Substitutions in a minibinder against a Chloroflexota Nudix hydrolase domain-containing protein

Target sequence: MRSGEENNFVTSKEGLGQRTPQTDNGLSVEIVLVGRSHAGIWTLPKGTPKAGETIEQVALREVQEETGLAVRLIAYIGSISYSFVRDQVRYQKQVRHFLLEAIGGDTALHDKEYDMVEWFPLSEAGRRLSYQNEVNILYQAEDVLQRWLEYQRKEGLE

Starting binder sequence: SDEALELMFKVALKLLKQFRKGNRILAERAKKDPSYKEEKEEFLEFMTDMYVKVASLHRFIEEGEIDLESVEKDLEEFQQLAAQRVQEIEENQ

Predicted complex (target, then binder):
Amino acid sequence: MRSGEENNFVTSKEGLGQRTPQTDNGLSVEIVLVGRSHAGIWTLPKGTPKAGETIEQVALREVQEETGLAVRLIAYIGSISYSFVRDQVRYQKQVRHFLLEAIGGDTALHDKEYDMVEWFPLSEAGRRLSYQNEVNILYQAEDVLQRWLEYQRKEGLE
Amino acid sequence: SDEALELMFKVALKLLKQFRKGNRILAERAKKDPSYKEEKEEFLEFMTDMYVKVASLHRFIEEGEIDLESVEKDLEEFQQLAAQRVQEIEENQ
Repeated sequence: MRSGEENNFVTSKEGLGQRTPQTDNGLSVEIVLVGRSHAGIWTLPKGTPKAGETIEQVALREVQEETGLAVRLIAYIGSISYSFVRDQVRYQKQVRHFLLEAIGGDTALHDKEYDMVEWFPLSEAGRRLSYQNEVNILYQAEDVLQRWLEYQRKEGLE
Repeated sequence: SDEALELMFKVALKLLKQFRKGNRILAERAKKDPSYKEEKEEFLEFMTDMYVKVASLHRFIEEGEIDLESVEKDLEEFQQLAAQRVQEIEENQ
């Protein structure tokens, strides 16, 4: 069996989500996606550790580089595992994902890896993502994010 | 697990409270005396390290490598270190 690792990062704006009467009563939380315009592809920010880096350090570095945002880590969301067979070798891949909050920066400051960096409402992000495994990651993240926002609201800052 | 997530949120919120307080104080001082910019940067690095440690412990719990009870003291220590750092910042004005 062979194993691989990939890390994806769900990054929300800092602050509490709000509902408005004008919307479909959905949560008004946004997350950042990155993309390549020539291929019409949208993805979550992602990366793998360099030698000596922890996964958590990768999250901070890659998200800040790829999006131009200053961020903080909030929580580990979980992982998705899947396997496939190619040339009679069983491969297993694990994709870990984390919740982050943007605390500053400017998406115009992104590096050259992606030429599109935009905020989307959470529901629209699910429709925009090009890969089903990332849509599945977003579903897991939604529960954690909503609970984080509710916890902040109930407990308050201060 | 639900219990682990709620504990992590509790810790994250306490760290956020300390970050906002210390950052506000140092930002105001840096407006009047730019030599405080280095202390503000050091504070940001300190708080970032705390967030990283909490997130790493959360992942280890959810992946079954450690249990929640074994890290409760560490999480309390992180909160106390952050509070102490902000208190020292307040007292040196």

The target is a Nudix hydrolase domain-containing protein from Chloroflexota, and two helices of the 93-residue binder meet it. Binder helix 1 lies against the target helix bearing Val144, Arg147, Trp148 and Tyr151. Binder helix 2 covers the target strand from Arg72 to Tyr76 and reaches target Glu56, Arg96 and Phe98. All structures and binding outcomes here are computed predictions, with no affinity measurements behind them. Each design is compared with its parent, the best sequence up to that point.

Design 1, Met8Gln/Leu13Gly/His58Gln, ranks better than the starting binder. In helix 1, Met8 has no stable partner, whereas Gln8 hydrogen bonds to the backbone of target Ile74 and touches Ala75. Gly13 gives up most of the leucine's contact with target Trp148, Tyr151 and Glu155, while binder Lys17 and Arg20 now reach target Leu157. In helix 2, Gln58 retains the histidine's hydrogen bond to the target Tyr76 backbone. The new bond from Gln8 plausibly helps, but no substitution can be credited separately. All three are carried forward.

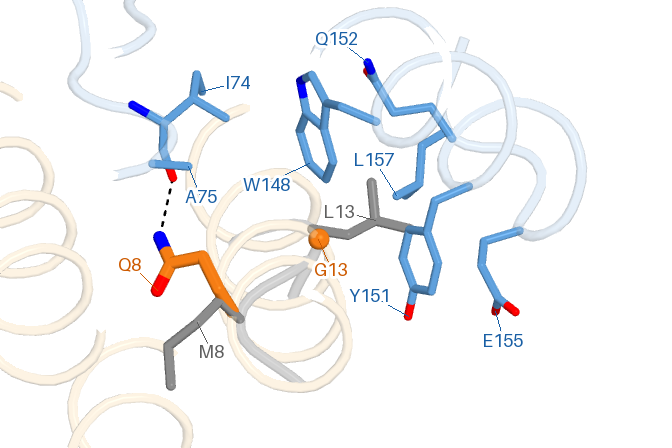
Leu13Gly and Met8Gln near target Ile74, Ala75, Trp148 and Tyr151, with old side chains in gray, new ones in orange and target residues in blue. Only one of the repeated predictions is pictured each time, with dashes for its possible hydrogen bonds; the discussion ignores those that don't recur across predictions.

Design 2, Tyr51Phe, is predicted to boost binding. Both rings rest against target Arg72 from helix 2. The tyrosine's hydrogen bond to that arginine, seen in the starting complex, is already absent in the parent, so the substitution may remove a hydroxyl that no longer has a partner. Binder Leu16 also gains contact with target Trp148, and binder Arg59 with target Ile55. This design becomes the parent.

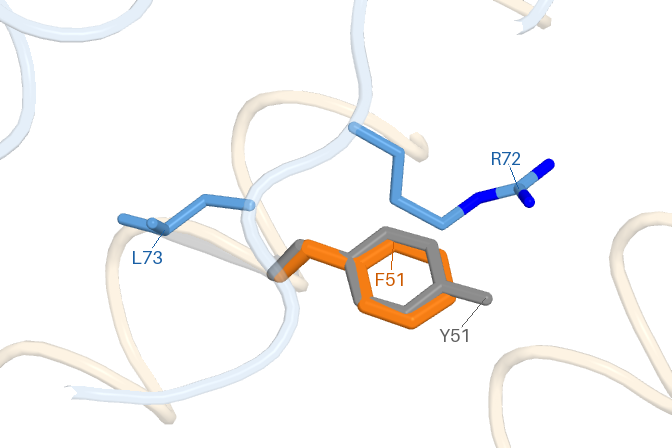
Tyr51Phe beside target Arg72 and Leu73.

Design 3, Phe19Tyr/Ala55Val/Glu62Gln, is favored by the calculation. Ala55 touches only target Leu73, but Val55 also reaches target Glu56, Ile74, Ala75, Tyr76 and Phe98. Tyr19 stays against target Arg72 and Gln62 against target Tyr76, like the residues they replace. Fuller occupation of a largely nonpolar hollow by valine is the likeliest explanation, although it is not tested alone. The parent now includes all three substitutions.

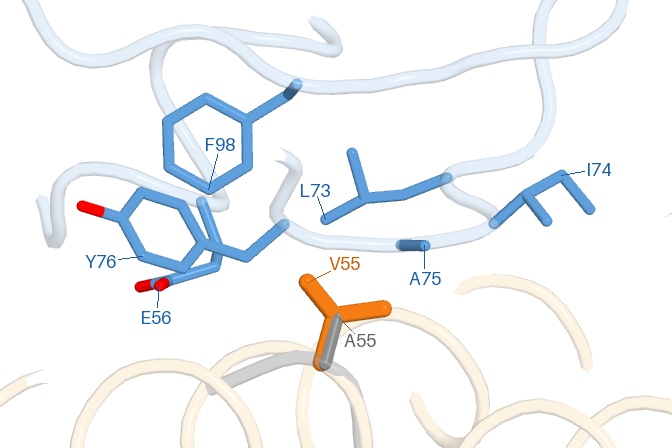
Ala55Val among target Glu56, Leu73, Ala75, Tyr76 and Phe98.

Design 4, Ala12Met, ranks worse. The methionine in helix 1 keeps the alanine's contact with target Trp148 and extends to target Ile74. However, binder Gln8, Phe9 and Thr48 lose touch with target Ala75, Val144 and Leu60, respectively. The space beside the tryptophan appears too tight for a long side chain, and Ala12 is retained.

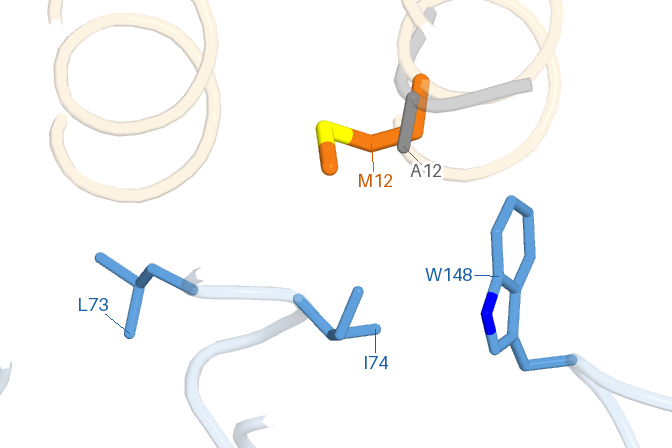
Ala12Met next to target Leu73, Ile74 and Trp148.

With Gln58Val, design 5, computed binding goes down sharply. Gln58 lies against target Ala75 and Tyr76 and hydrogen bonds to the Tyr76 backbone, whereas the short, nonpolar valine makes no lasting contact. The bond from binder Gln8 to target Ile74 disappears too. This suggests that the exposed backbone of the target strand needs a polar partner with enough reach. The parent is unchanged.

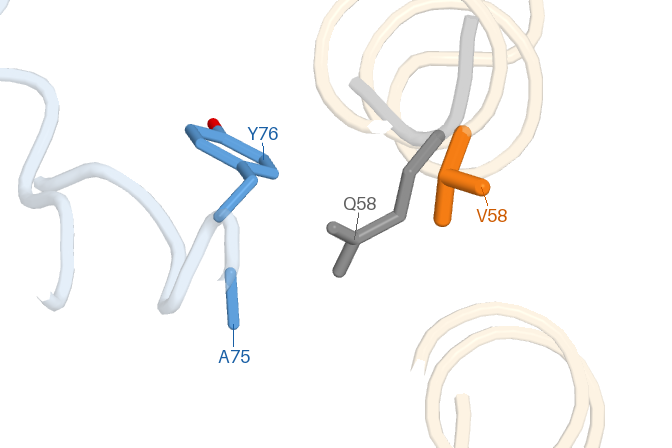
Gln58Val opposite target Ala75 and Tyr76.

Design 6, Gly13Arg/Gln58Phe/Gln62Leu, is strongly disfavored by the calculation and is discarded. Arg13 restores contact with target Trp148, Tyr151 and Glu155, but binder Lys17 and Arg20 let go of target Leu157. Phe58 only grazes target Tyr76 and cannot bond to its backbone, while Leu62 remains against that residue. Binder Gln8 shifts its hydrogen bond from target Ile74 to Tyr76. The loss at position 58 echoes design 5, though the other substitutions may add to it.

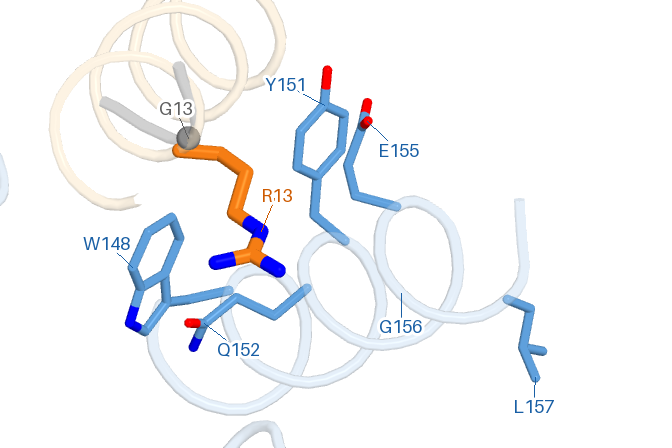
Gly13Arg near target Trp148, Tyr151, Glu155 and Leu157.

Design 7, Phe9Tyr/Phe51Asn/Val52Gln, is predicted to diminish binding greatly. Tyr9 keeps the phenylalanine's contacts with the target helix, reaches target Ala75 and adds a hydrogen bond to the Val144 backbone. Asn51 trades contact with target Arg72 for a bond to the Leu73 backbone. Gln52 leaves target Leu60 for Thr54 and Glu56, and binder Thr48 also loses Leu60. The new hydrogen bonds apparently fail to repay the lost nonpolar contact, and none of these substitutions is kept.

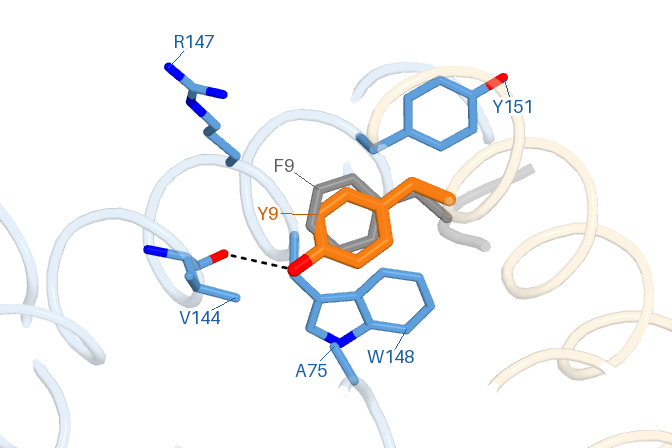
Phe9Tyr beside target Val144, Arg147, Trp148 and Tyr151.

Design 8, Thr48Met/Val55Leu/Ser56Tyr, ranks far below the parent, which stays in place. All three side chains in helix 2 grow, yet they gain no partners. Met48 loses the threonine's contact with target Leu60, Leu55 retains only target Leu73 and Ala75, and Tyr56 touches target Glu56 as the serine does. Binder Ala12 and Tyr19 also part from target Trp148 and Arg72. The combined bulk probably keeps the helices from seating closely.

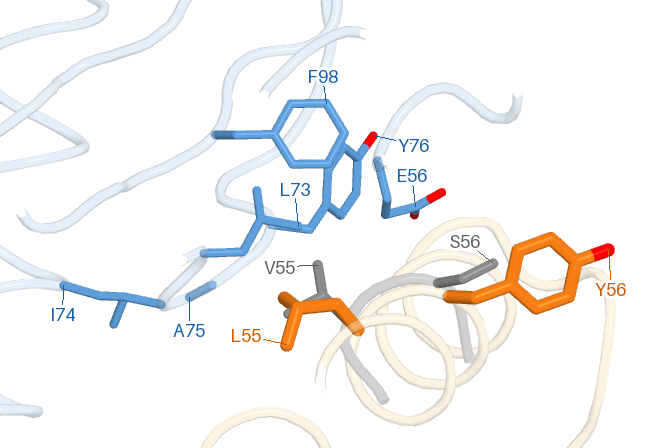
Val55Leu and Ser56Tyr facing target Glu56, Leu73, Tyr76 and Phe98.

Design 9, Leu5Ile/Arg59Ser/Glu63Thr, is predicted to be highly deleterious and is dropped. The binder cannot be placed reliably on the target, so only the old contacts are informative. In the parent, Leu5 touches target Val144. Arg59 forms a salt bridge with target Glu56 and lies against Tyr76 and Phe98, while Glu63 pairs with target Arg96 and hydrogen bonds to Tyr76. Removing both charged residues from helix 2 is a plausible cause, but the individual effects are unresolved.

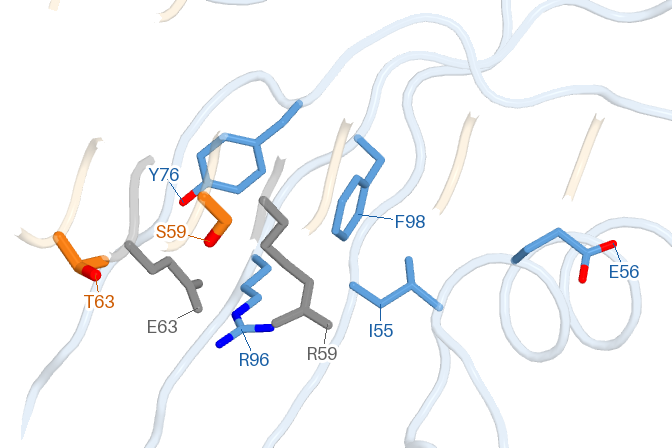
Arg59Ser and Glu63Thr with target Glu56, Tyr76, Arg96 and Phe98.

Design 10, Gln8Asn, is predicted to be neutral. The shorter amide preserves the hydrogen bond to the target Ile74 backbone but no longer touches Ala75. Binder Phe9, Val55 and Gln58 also lose contact with target Val144, Glu56 and Ala75, respectively, at no evident cost. The backbone bond thus seems to matter more than side-chain length here. The parent keeps Gln8.

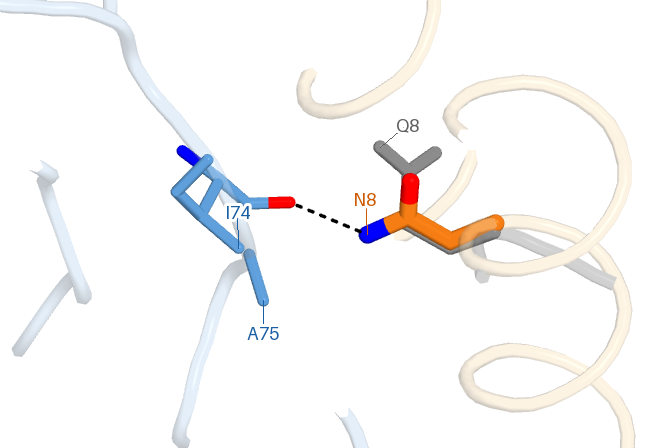
Gln8Asn alongside target Ile74 and Ala75.

Design 11, Lys10Phe/Gly13Glu/Tyr19Leu, ranks much worse and is not adopted. The binder takes a different pose, in which none of the new helix 1 residues holds a persistent contact. In the parent, Lys10 and Gly13 only brush the target around Tyr151, and Tyr19 rests on target Arg72. Loss of that ring, or an acid introduced near target Glu155, could contribute, but the contacts do not show what causes the move.

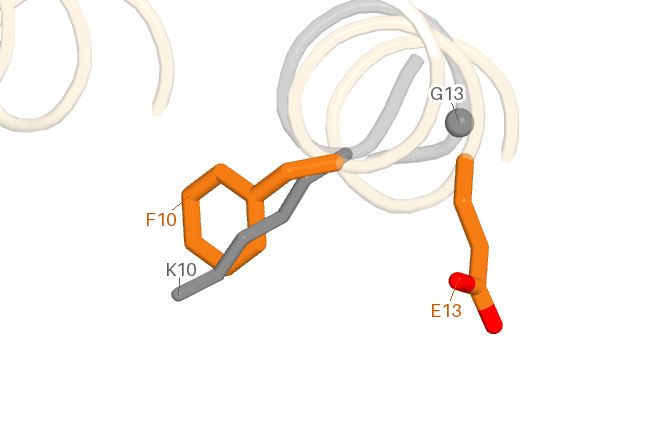
Gly13Glu and Lys10Phe, with the old binder laid onto the new pose and no target residue close enough to be drawn.

For design 12, Ala12Glu/Phe51Met/Gln58Glu, computed binding falls steeply, and the parent stands. Glu12 still touches target Trp148 and Met51 still touches target Arg72, but Glu58 disengages from the strand. Glutamate matches glutamine in size yet lacks its hydrogen-bond donor, which may be what the target Tyr76 backbone requires. Binder Leu5 and Phe9 also lose target Val144, so a larger, charged residue at position 12 may share the responsibility.

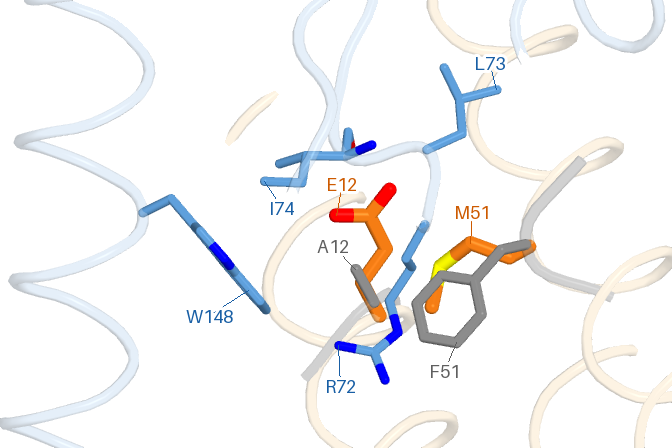
Ala12Glu and Phe51Met near target Arg72, Ile74 and Trp148.

Design 13, Phe9Ile/Tyr19His/Gln62Asn, is disfavored by the calculation and set aside. Ile9 holds target Arg147, Trp148 and Tyr151 but falls short of Val144. His19 replaces the tyrosine's packing against target Arg72 with a hydrogen bond, and Asn62 stays beside target Tyr76. Binder Leu5 and Leu16 gain contacts along the target helix, while Val55 and Gln58 each lose some. The smaller side chains may cover the site less well, although their effects cannot be separated.

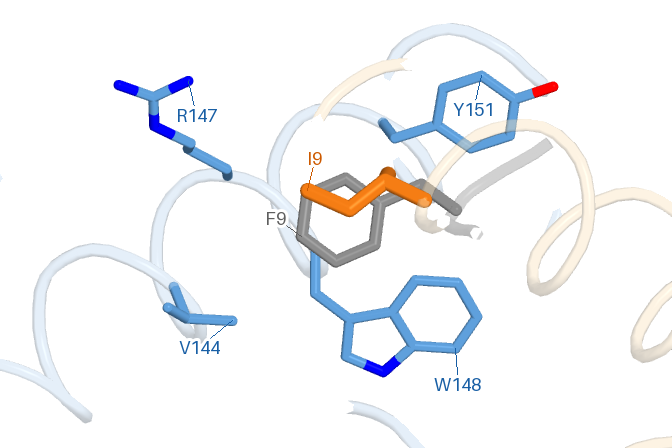
Phe9Ile against target Val144, Arg147, Trp148 and Tyr151.

Design 14, Glu63Lys, is predicted to diminish binding severely. The charge reversal removes the salt bridge with target Arg96 and all contact with target Tyr76, leaving a positive lysine near the arginine. Binder Arg59 already lies close to that arginine, so the glutamate probably offsets a local concentration of positive charge. A new bond from binder Gln62 to the target Ile77 backbone does not compensate, and Glu63 is retained.

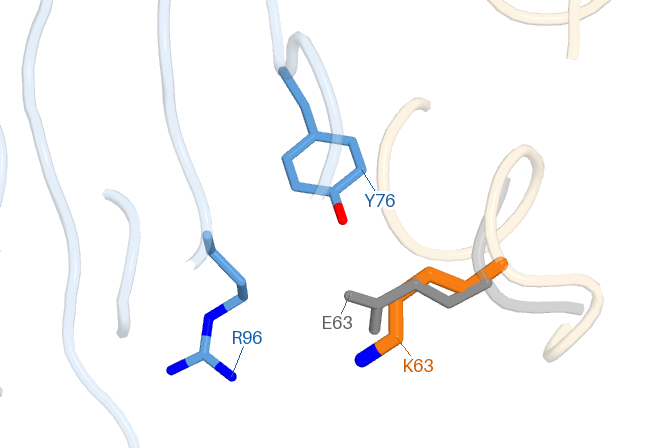
Glu63Lys near target Tyr76 and Arg96.

Design 15, Gln62Leu, ranks worse than the parent and is not kept. Leucine touches target Tyr76 just as glutamine does, while binder Gln8 loses target Ala75 and binder Val55 loses target Glu56. Those contacts also vanish harmlessly in design 10, so they do not explain the result. The decline is smaller than in design 6, which implies that Gln62Leu accounts for only part of that larger drop.

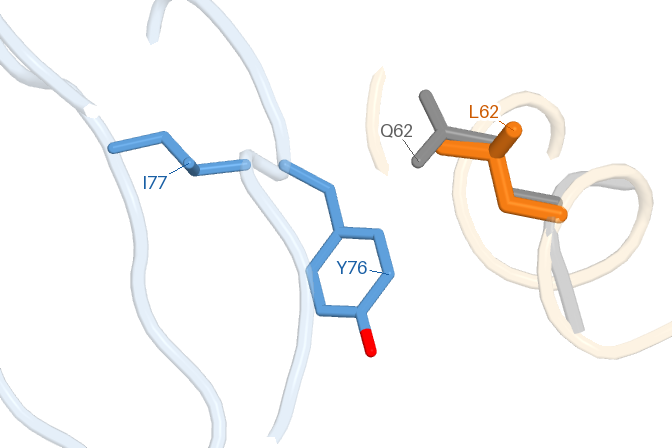
Gln62Leu beside target Tyr76 and Ile77.

Design 16, Lys10Gly, leaves computed binding essentially unchanged. Both residues make only glancing contact with target Tyr151, consistent with a peripheral position in helix 1. Binder Gln62 gains a bond to the target Ile77 backbone, without evident benefit. The parent keeps Lys10.

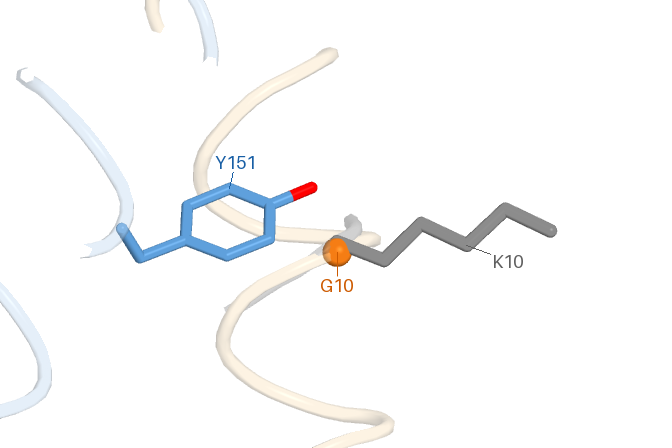
Lys10Gly near target Tyr151.

The best design overall is design 3, which carries Met8Gln/Leu13Gly/Phe19Tyr/Tyr51Phe/Ala55Val/His58Gln/Glu62Gln. It ranks far better than the starting binder, and its interface is predicted with confidence.

Final binder sequence: SDEALELQFKVAGKLLKQYRKGNRILAERAKKDPSYKEEKEEFLEFMTDMFVKVVSLQRFIQEGEIDLESVEKDLEEFQQLAAQRVQEIEENQ

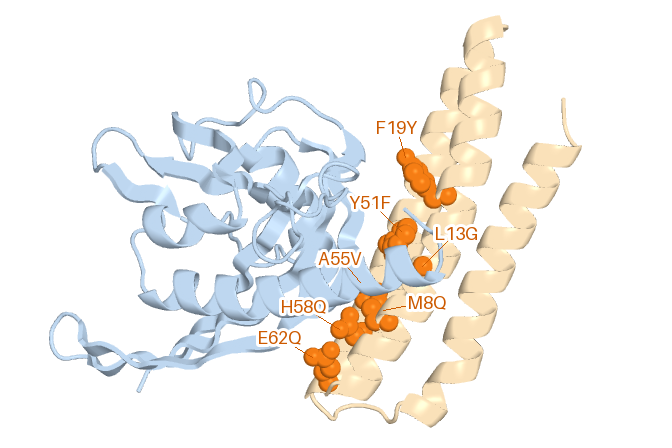
The final complex, with the target in pale blue, the binder in pale orange and side chains that differ from the start as orange spheres.

The predictions favor a binder that supplies hydrogen bonds to the target strand and matches the charges beside it. The clearest preferences are for binder Gln58 at the target Tyr76 backbone and an acidic residue at binder position 63 facing target Arg96. Either glutamine or asparagine at position 8 serves the target Ile74 backbone, and glutamine is preferred to leucine at position 62. Around these, the calculations favor Phe51 against target Arg72 and a small Ala12 against target Trp148. Evidence from combined substitutions also supports binder Val55 in the hollow by target Leu73 and Phe98, Val52 at target Leu60, Arg59 opposite target Glu56, Phe9 along the target helix, Gly13 and an aromatic residue at position 19. Position 10 tolerates loss of its side chain. The predictions argue against a nonpolar residue at 58, positive charge at 63, extra bulk at 12 or across 48, 55 and 56, and exchanging the nonpolar contacts of 51 and 52 for hydrogen bonds.